Biochemist: The site on the isochorismatase family protein YecD from Microbacterium is mostly loops, with exposed backbone and charged side chains scattered among hydrophobic ones. How does a 74-residue minibinder grip such a mixed surface?

The target: MIPKDPSGVSPDAALLVIDLQRGTAANPFVTPIEDVVAHAGRLATAFRAHGMPVAVATFALGGAPGRSEPEGFGDALPEVGEGPEDLRVTRTAWSAFSGTDLDQQLRARGIHRLVVVGVATSIGVESTLRDAHDRGYELVVVADAVTDLAAETHENSIGRIFPMMAQVVEAAELLTALDIRP

The starting binder: SVNVEELTADEVLRLAQYYIYRSKYEPDEIDDMTEEEIEEDIEELKSLIKVVKKIPGLSKFAPSLEKILKKLEQ

Here is the predicted structure of the unmutated complex.
């Protein structure tokens, strides 16, 4: 029996970018946000170049207590780039699926696997991974393309939680796998 | 203003992100605030700083919020 591709990429995979936006970029993440964004941008470019969908999920504050939504908070960071066929959702909950049509958009394109990048590891990323797991997606999380607000929560998610529901890989593994695809 | 100590952790996270974003991208909004609005933000930030310090997943917000508070207090 030949094992599945250990890199986790397949023709039915989409890249799912979680909350790499102006509103979250200033947050005090435990690793440099620039490294996360650079990896996410390289993966997004590679996915688009191979005709594989990129879904950009953004988080809206939804009126933080007593406040209106700040202008530009939801603007995706420029390193994520744009493609004409990119999928887009915005939500106020943690999961990118909650209150959105993300599942319908992905299924309409025949997607059964998600490669997940973004912030925060134990919050929007983990909530989305758990939701996608329950929806039956095959999951890949890119360990060097996620970061968190605390080291202990990040390490717990990457090392203990995500392996129960996803393959945990590094960006270089996926980029190499995409470069050799026929 | 709101009673920060009665907020859920999710609401605390949202409020912290609001202040950090406003400080970075909307610094001129302070110029349009009344003295009452500034004082309300000062009181809210003091409470917010105390609360985020007690939540291990959010404690890294405290230094950023302290800088914002200091700017409002002149």
């Amino acid at each position: 029996m030949i094992p599945k591709d250990p890199s986790g990429v397949s023709p039915d995979a989409a890249l799912l970018v979680i909350d790499l936006q102006r509103g979250t970029a200033a947050n005090p993440f435990v690793t440099p946000i620039e490294d996360v964004v650079a990896h996410a941008g390289r993966l997004a470019t590679a996915f688009r170049a191979h005709g594989m969908p990129v879904a950009v999920a953004t988080f809206a504050l939804g009126g933080a207590p007593g406040r209106s939504e700040p202008e530009g908070f939801g603007d995706a960071l420029p390193e994520v780039g744009e493609g004409p066929e990119d999928l887009r959702v915005t939500r106020t909950a943690w999961s990118a699926f909650s209150g959105t049509d993300l599942d319908q958009q992905l299924r309409a394109r025949g997607i059964h696997r998600l490669v997940v990048v973004g912030v925060a590891t134990s919050i929007g990323v983990e909530s989305t991974l758990r939701d996608a797991h329950d929806r039956g997606y095959e999951l890949v999380v890119v360990a060097d393309a996620v970061t968190d607000l605390a080291a202990e929560t990040h390490e717990n998610s990457i090392g203990r939680i995500f392996p129960m529901m996803a393959q945990v890989v590094e960006a270089a593994e996926l980029l190499t796998a995409l470069d050799i695809r026929p | 203003s709101v009673n920060v100590e009665e907020l859920t952790a999710d609401e605390v996270l949202r409020l912290a992100q609001y202040y950090i974003y406003r400080s970075k991208y909307e610094p001129d909004e302070i110029d349009d605030m009344t003295e009452e609005e500034i004082e309300e933000d000062i009181e809210e930030l003091k409470s917010l700083i105390k609360v985020v310090k007690k939540i291990p997943g959010l404690s890294k917000f405290a230094p950023s919020l302290e800088k914002i508070l200091k700017k409002l207090e002149q």

Structural biologist: Its first helix lies across the site, with help from the third and fourth. Every structure and binding effect here is computed, and none is measured. Each variant mutates the reference, the best binder so far.

Biochemist: Is the D10P, R14Y, L15F variant likely to gain or lose affinity?

Structural biologist: Likely neither. In the first helix, binder P10 gives up the hydrogen bond to target W94, and F15 remains peripheral. Binder Y14 loses arginine's hydrogen bonds to the target backbone but still lies against target L61 and A64, which may be enough.

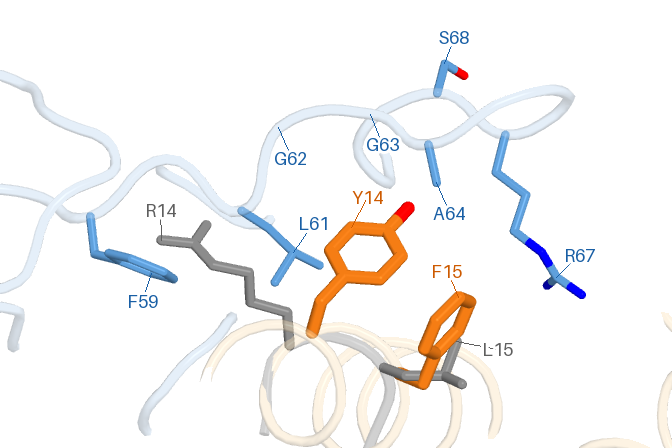
R14Y and L15F near target F59, L61, A64 and R67, with old side chains gray, new ones orange and target residues blue. These views use one predicted model apiece and draw its polar contacts as dashes; the text counts only contacts that most of the models share.

Biochemist: Can L13W, Y19Q and Y21K out-bind the reference in the model?

Structural biologist: No, they are predicted to fall far short, with no reliable placement to show new contacts. In the reference, binder L13 grazes target I123, binder Y19 hydrogen-bonds to target R67, and binder Y21 nestles among target R22, G23, P70 and F73. Losing that last ring is a plausible cause, though not isolated.

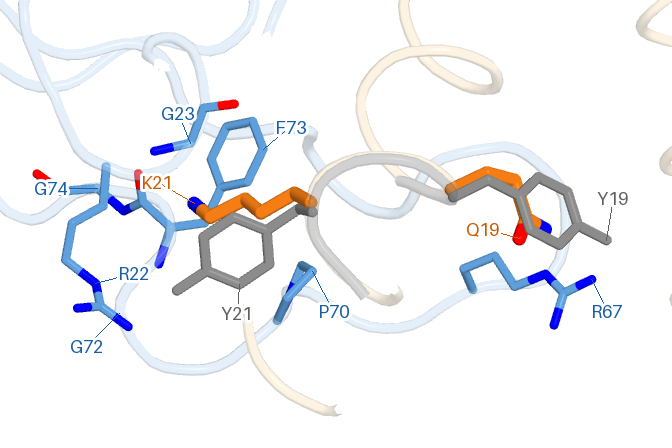
Y21K and Y19Q, overlaid on the reference pose, near target R22, R67, P70 and F73.

Biochemist: Is predicted binding gained or reduced with R22Q, Y25K and E44S?

Structural biologist: Neither, by prediction. Binder Q22 removes a positive charge near target R67 and touches target P70. Meanwhile binder K25 abandons target R22, and binder S44 loses the salt bridge to target R67. These effects may cancel, or each may be small.

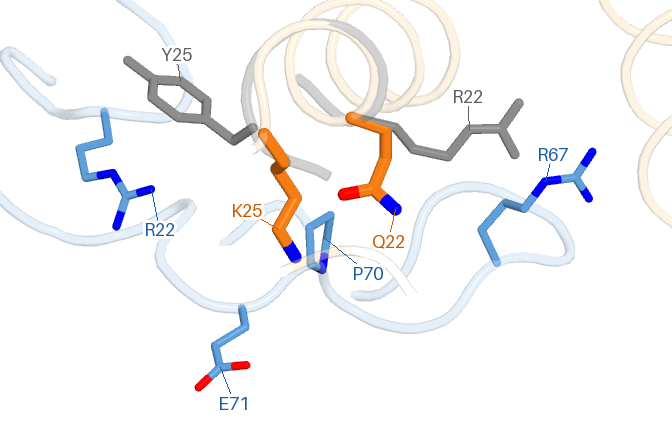
Y25K and R22Q beside target R22, R67, P70 and E71.

Biochemist: How is affinity expected to respond to D10N, Y21S and E26W?

Structural biologist: It is expected to drop sharply. Binder N10 keeps its bond to target W94, and the loop residue W26 adds contact with target P70 through G72. But binder S21 loses tyrosine's hydrogen bonds and much of its packing, and binder Q17 disengages from target N27 and F73. Serine is probably too small here.

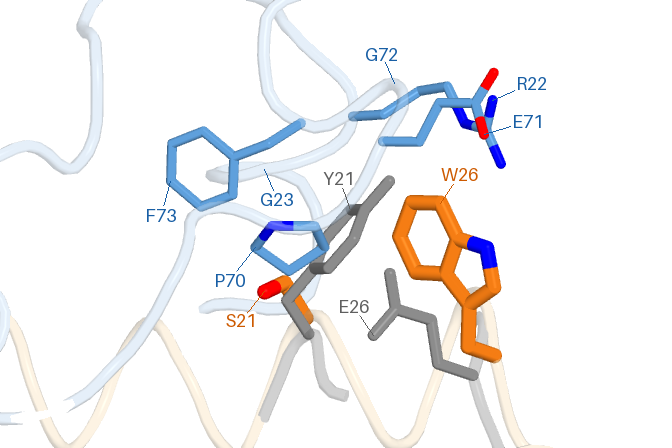
Y21S and E26W around target G23, P70, E71 and F73.

Biochemist: Can V2I with R14K beat the reference?

Structural biologist: No, the prediction is a tie. Binder I2 touches target P65 as valine does. Binder K14 loses target F59 and the backbone hydrogen bonds but still runs along target L61 and A64, again suggesting that those bonds are dispensable.

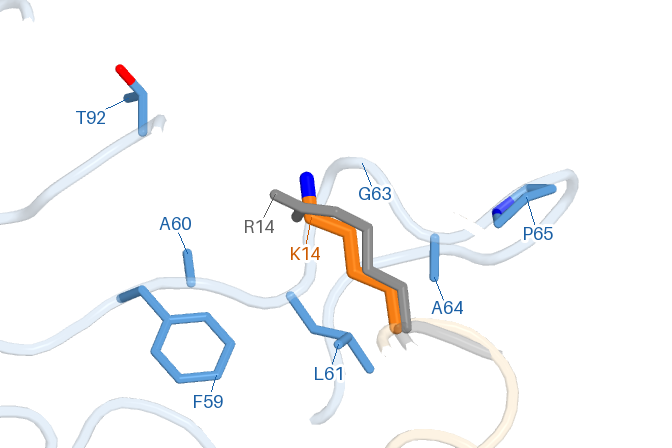
R14K among target F59, L61, A64 and T92.

Biochemist: Do V2L, L13V and R14Q strengthen or weaken computed binding?

Structural biologist: They weaken it greatly in the model. Binder L2 keeps target P65, binder V13 loses leucine's faint contacts, and binder Q14 still touches target L61 and A64. Binder Q17 and F61 both slip away from target N27. Shorter side chains at 13 and 14 may seat the helix poorly, but the contacts don't identify a culprit.

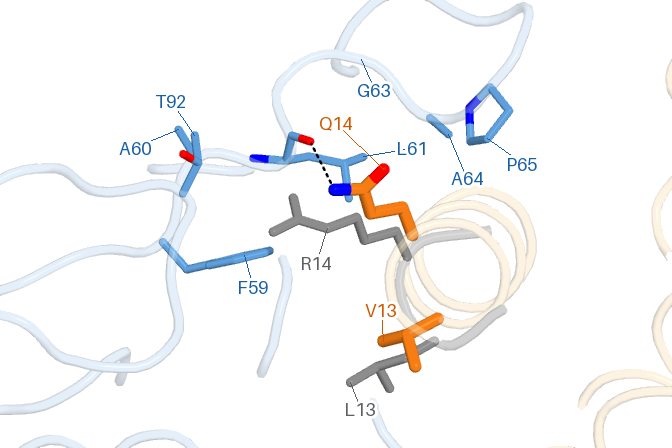
R14Q and L13V, with target F59, L61, A64 and T92.

Biochemist: Assess the likely affinity of Y21W with F61Q.

Structural biologist: It probably holds. Binder W21 lacks tyrosine's hydrogen bonds yet still covers target R22, G23, P70 and F73, which suggests that a broad aromatic face matters more than the hydroxyl. In the fourth helix, binder Q61 trades packing against target N27 and P28 for a hydrogen bond to N27.

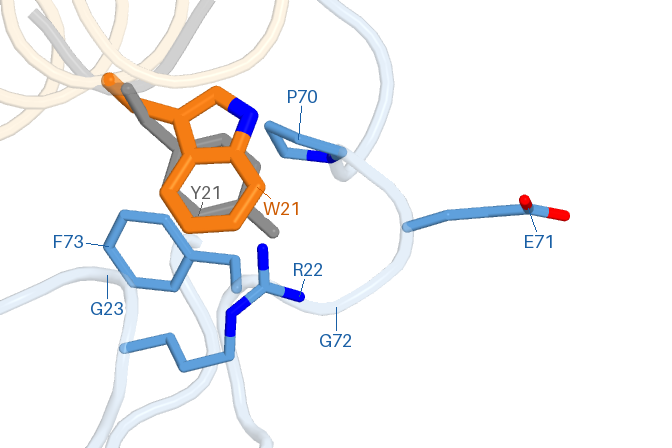
Y21W among target R22, G23, P70 and F73.

Biochemist: Could E11D, Q17E and G57H outdo the reference?

Structural biologist: No, they come out level in the prediction. Binder D11 stays on target P65, and binder E17 preserves glutamine's contacts with target N27 and F73. Where glycine hardly reaches the target, binder H57 meets target I123, L149 and T153 and hydrogen-bonds to S122, without evident net benefit.

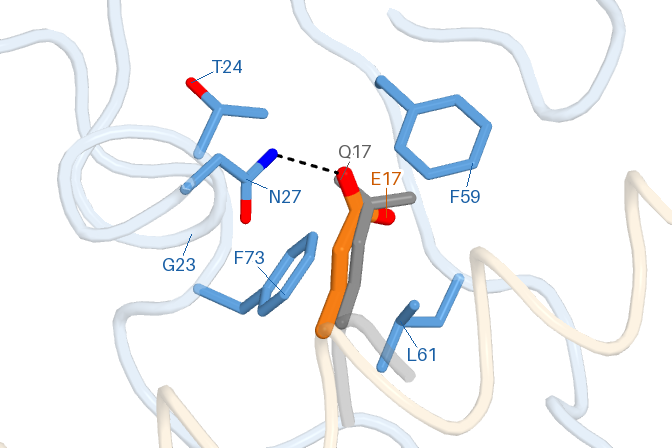
Q17E beside target N27, F59 and F73.

Biochemist: Is modelled binding gained or reduced with E11I and D41A?

Structural biologist: Predicted binding is essentially unchanged. Binder I11 rests on target P65 just as glutamate does. In the third helix, binder A41 forfeits a salt bridge to target R67, but binder R22 also stops crowding that arginine, perhaps compensating.

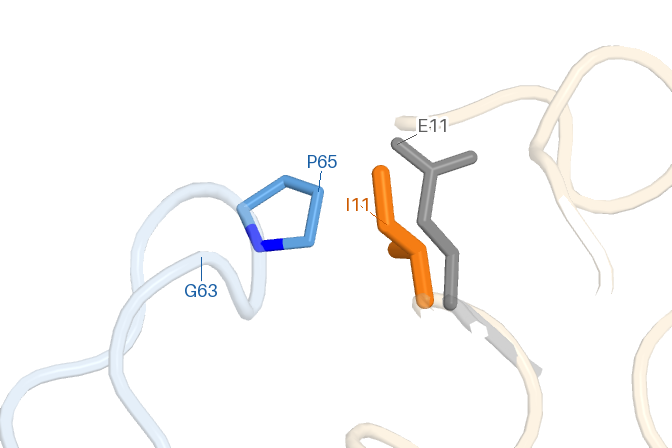
E11I next to target G63 and P65.

Biochemist: Are E11D, Y25W and E44D predicted to raise or lower affinity?

Structural biologist: Neither; it is expected to hold. The contacts are conserved: binder D11 with target P65, binder W25 with target R22, and binder D44's salt bridge with target R67. That fits mutations that keep each side chain acidic or aromatic.

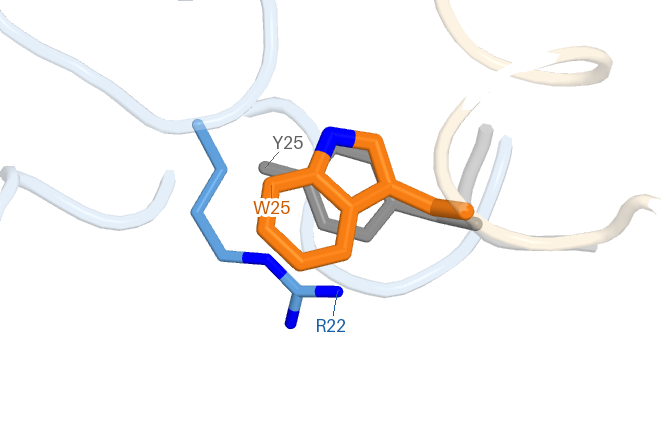
Y25W alongside target R22.

Biochemist: Can the D10E, Y21S, Y25D variant surpass the reference?

Structural biologist: No, its computed binding is much weaker. Binder D25 gains a salt bridge to target R22, while binder E10 loses the bond to target W94. Binder S21 retains only target F73, and binder Q17 again lets go. The new ion pair apparently cannot make up for the missing ring.

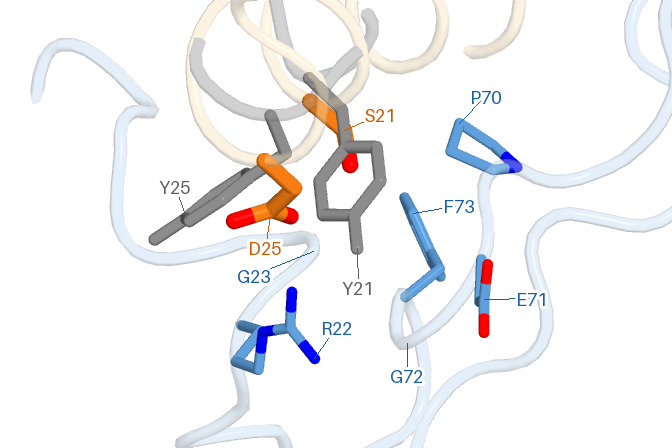
Y21S and Y25D near target R22, P70 and F73.

Biochemist: Is computed binding gained or reduced with Q17M, D41Q and G57W?

Structural biologist: Gained, the prediction says, so this becomes the reference. Binder M17 exchanges the hydrogen bond to target N27 for contact with target F59 alongside F73, and a flexible, nonpolar thioether suits aromatic rings. Binder W57 reaches target I123, while binder Q41 drops the salt bridge to target R67. Extra hydrophobic burial probably helps, but no single mutation can claim the credit.

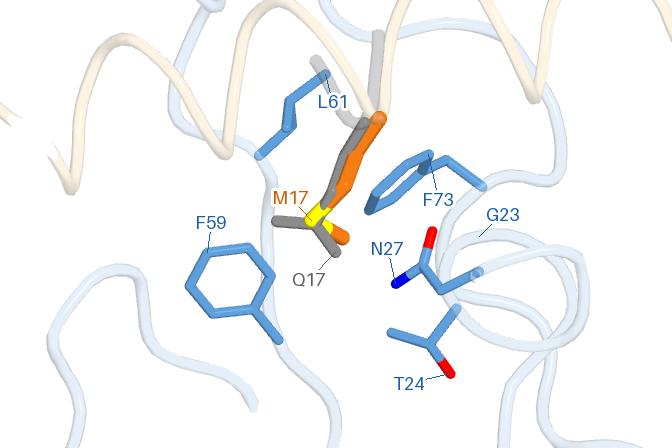
Q17M among target N27, F59 and F73.

Biochemist: What is the likely effect of M17H with K60A on affinity?

Structural biologist: A loss is expected, and the reference stays. Binder H17 keeps both target phenylalanines and regains the bond to target N27, but puts a polar ring where methionine sits. Binder A60 touches target L149 instead of P28 and V30. Either change could be responsible.

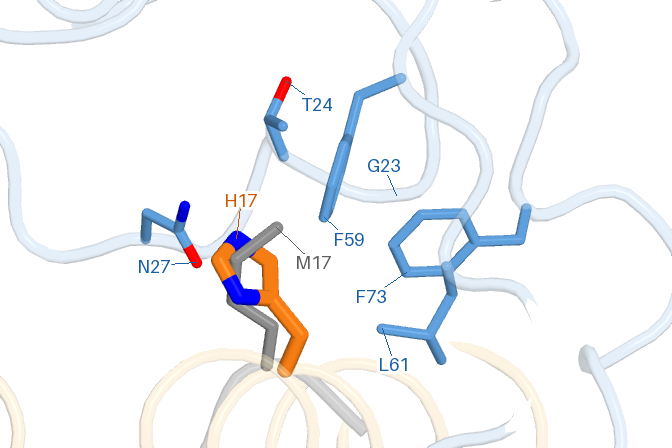
M17H near target N27, F59 and F73.

Biochemist: Is Y18F with I30V predicted to bind more tightly than the reference?

Structural biologist: No, they tie in the model. Binder F18 loses touch with target L61 but stays against target R67 and P70, so the hydroxyl seems unnecessary. Binder position 30, in the second helix, has no lasting target contact either way.

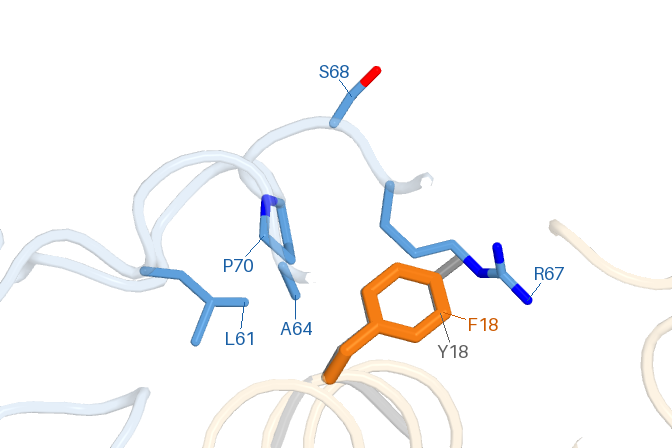
Y18F beside target L61, R67 and P70.

Biochemist: Do E26L and W57I add to modelled binding or take from it?

Structural biologist: They add to predicted binding, and both carry forward. Binder L26 settles against target P70, replacing a glutamate that only brushes it and the like-charged target E71. Binder I57 contacts target L149 and T153 as well as I123, which tryptophan already reaches. Both plausibly improve the nonpolar fit, though their shares are unresolved.

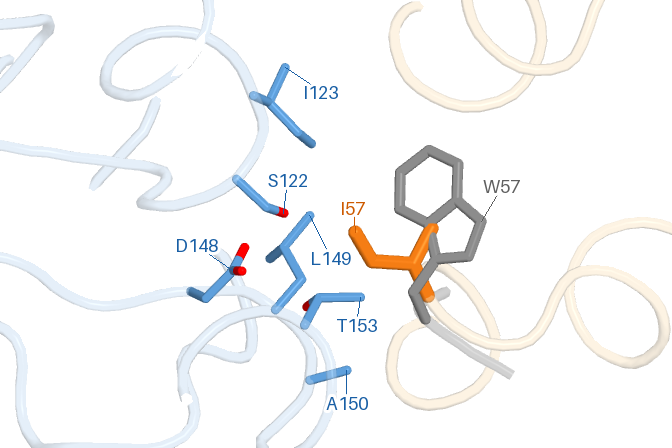
W57I among target I123, L149 and T153.

Biochemist: Are Y19E, Y21L and E44Y likely to gain or lose affinity?

Structural biologist: Likely to lose a great deal. Target R67 stays engaged, now through a salt bridge from binder E19 and a hydrogen bond from binder Y44. But binder L21 holds only target P70 and F73, losing R22, G23 and the backbone bonds. Hydrophobicity alone seems insufficient there.

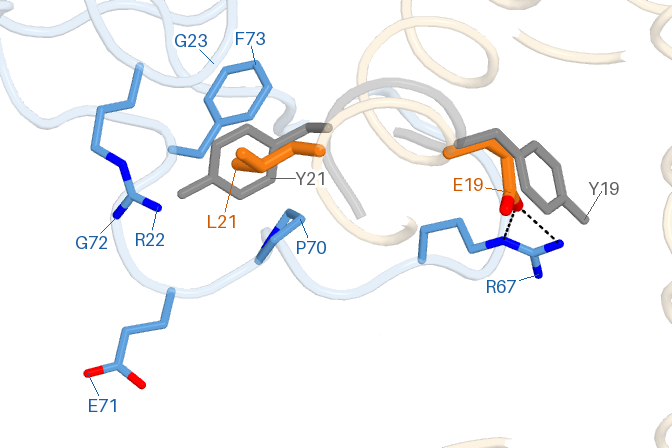
Y21L and Y19E near target R22, R67, P70 and F73.

Biochemist: Which design comes out best overall?

Structural biologist: The one carrying Q17M, E26L, D41Q and G57I. It is predicted to bind far better than the starting design, with a confidently modelled interface.

Its sequence: SVNVEELTADEVLRLAMYYIYRSKYLPDEIDDMTEEEIEEQIEELKSLIKVVKKIPILSKFAPSLEKILKKLEQ

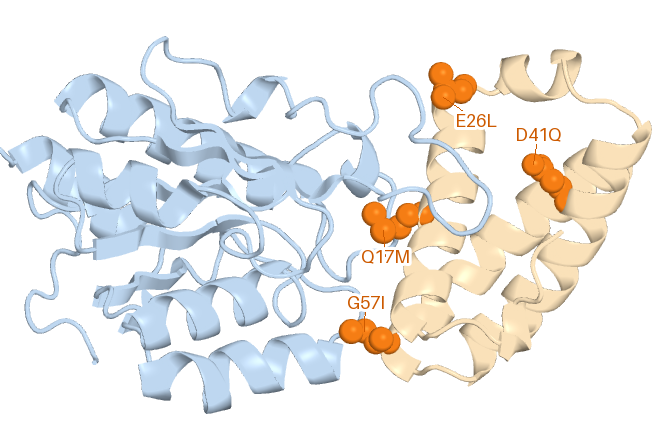
The final complex, with the target pale blue, the binder pale orange and side chains that differ from the start as orange spheres.

Biochemist: So what does this target want from a binder?

Structural biologist: The predictions favor a large aromatic, tyrosine or tryptophan, at binder position 21, against target G23 and the loop from P70 to F73. Around it they favor nonpolar side chains: methionine at 17 against target F59 and F73, leucine at 26 on target P70, and isoleucine at 57 against target I123 and L149, although these gains come in combinations. Binder position 14 accepts arginine, lysine or tyrosine along target L61 and A64, and 18 takes either tyrosine or phenylalanine. Individual salt bridges to target R67 look negotiable.

They disfavor serine, lysine or leucine at binder position 21, since every variant without an aromatic there fares far worse. Shortening 13 and 14 together also looks risky, as does pairing histidine at 17 with alanine at 60.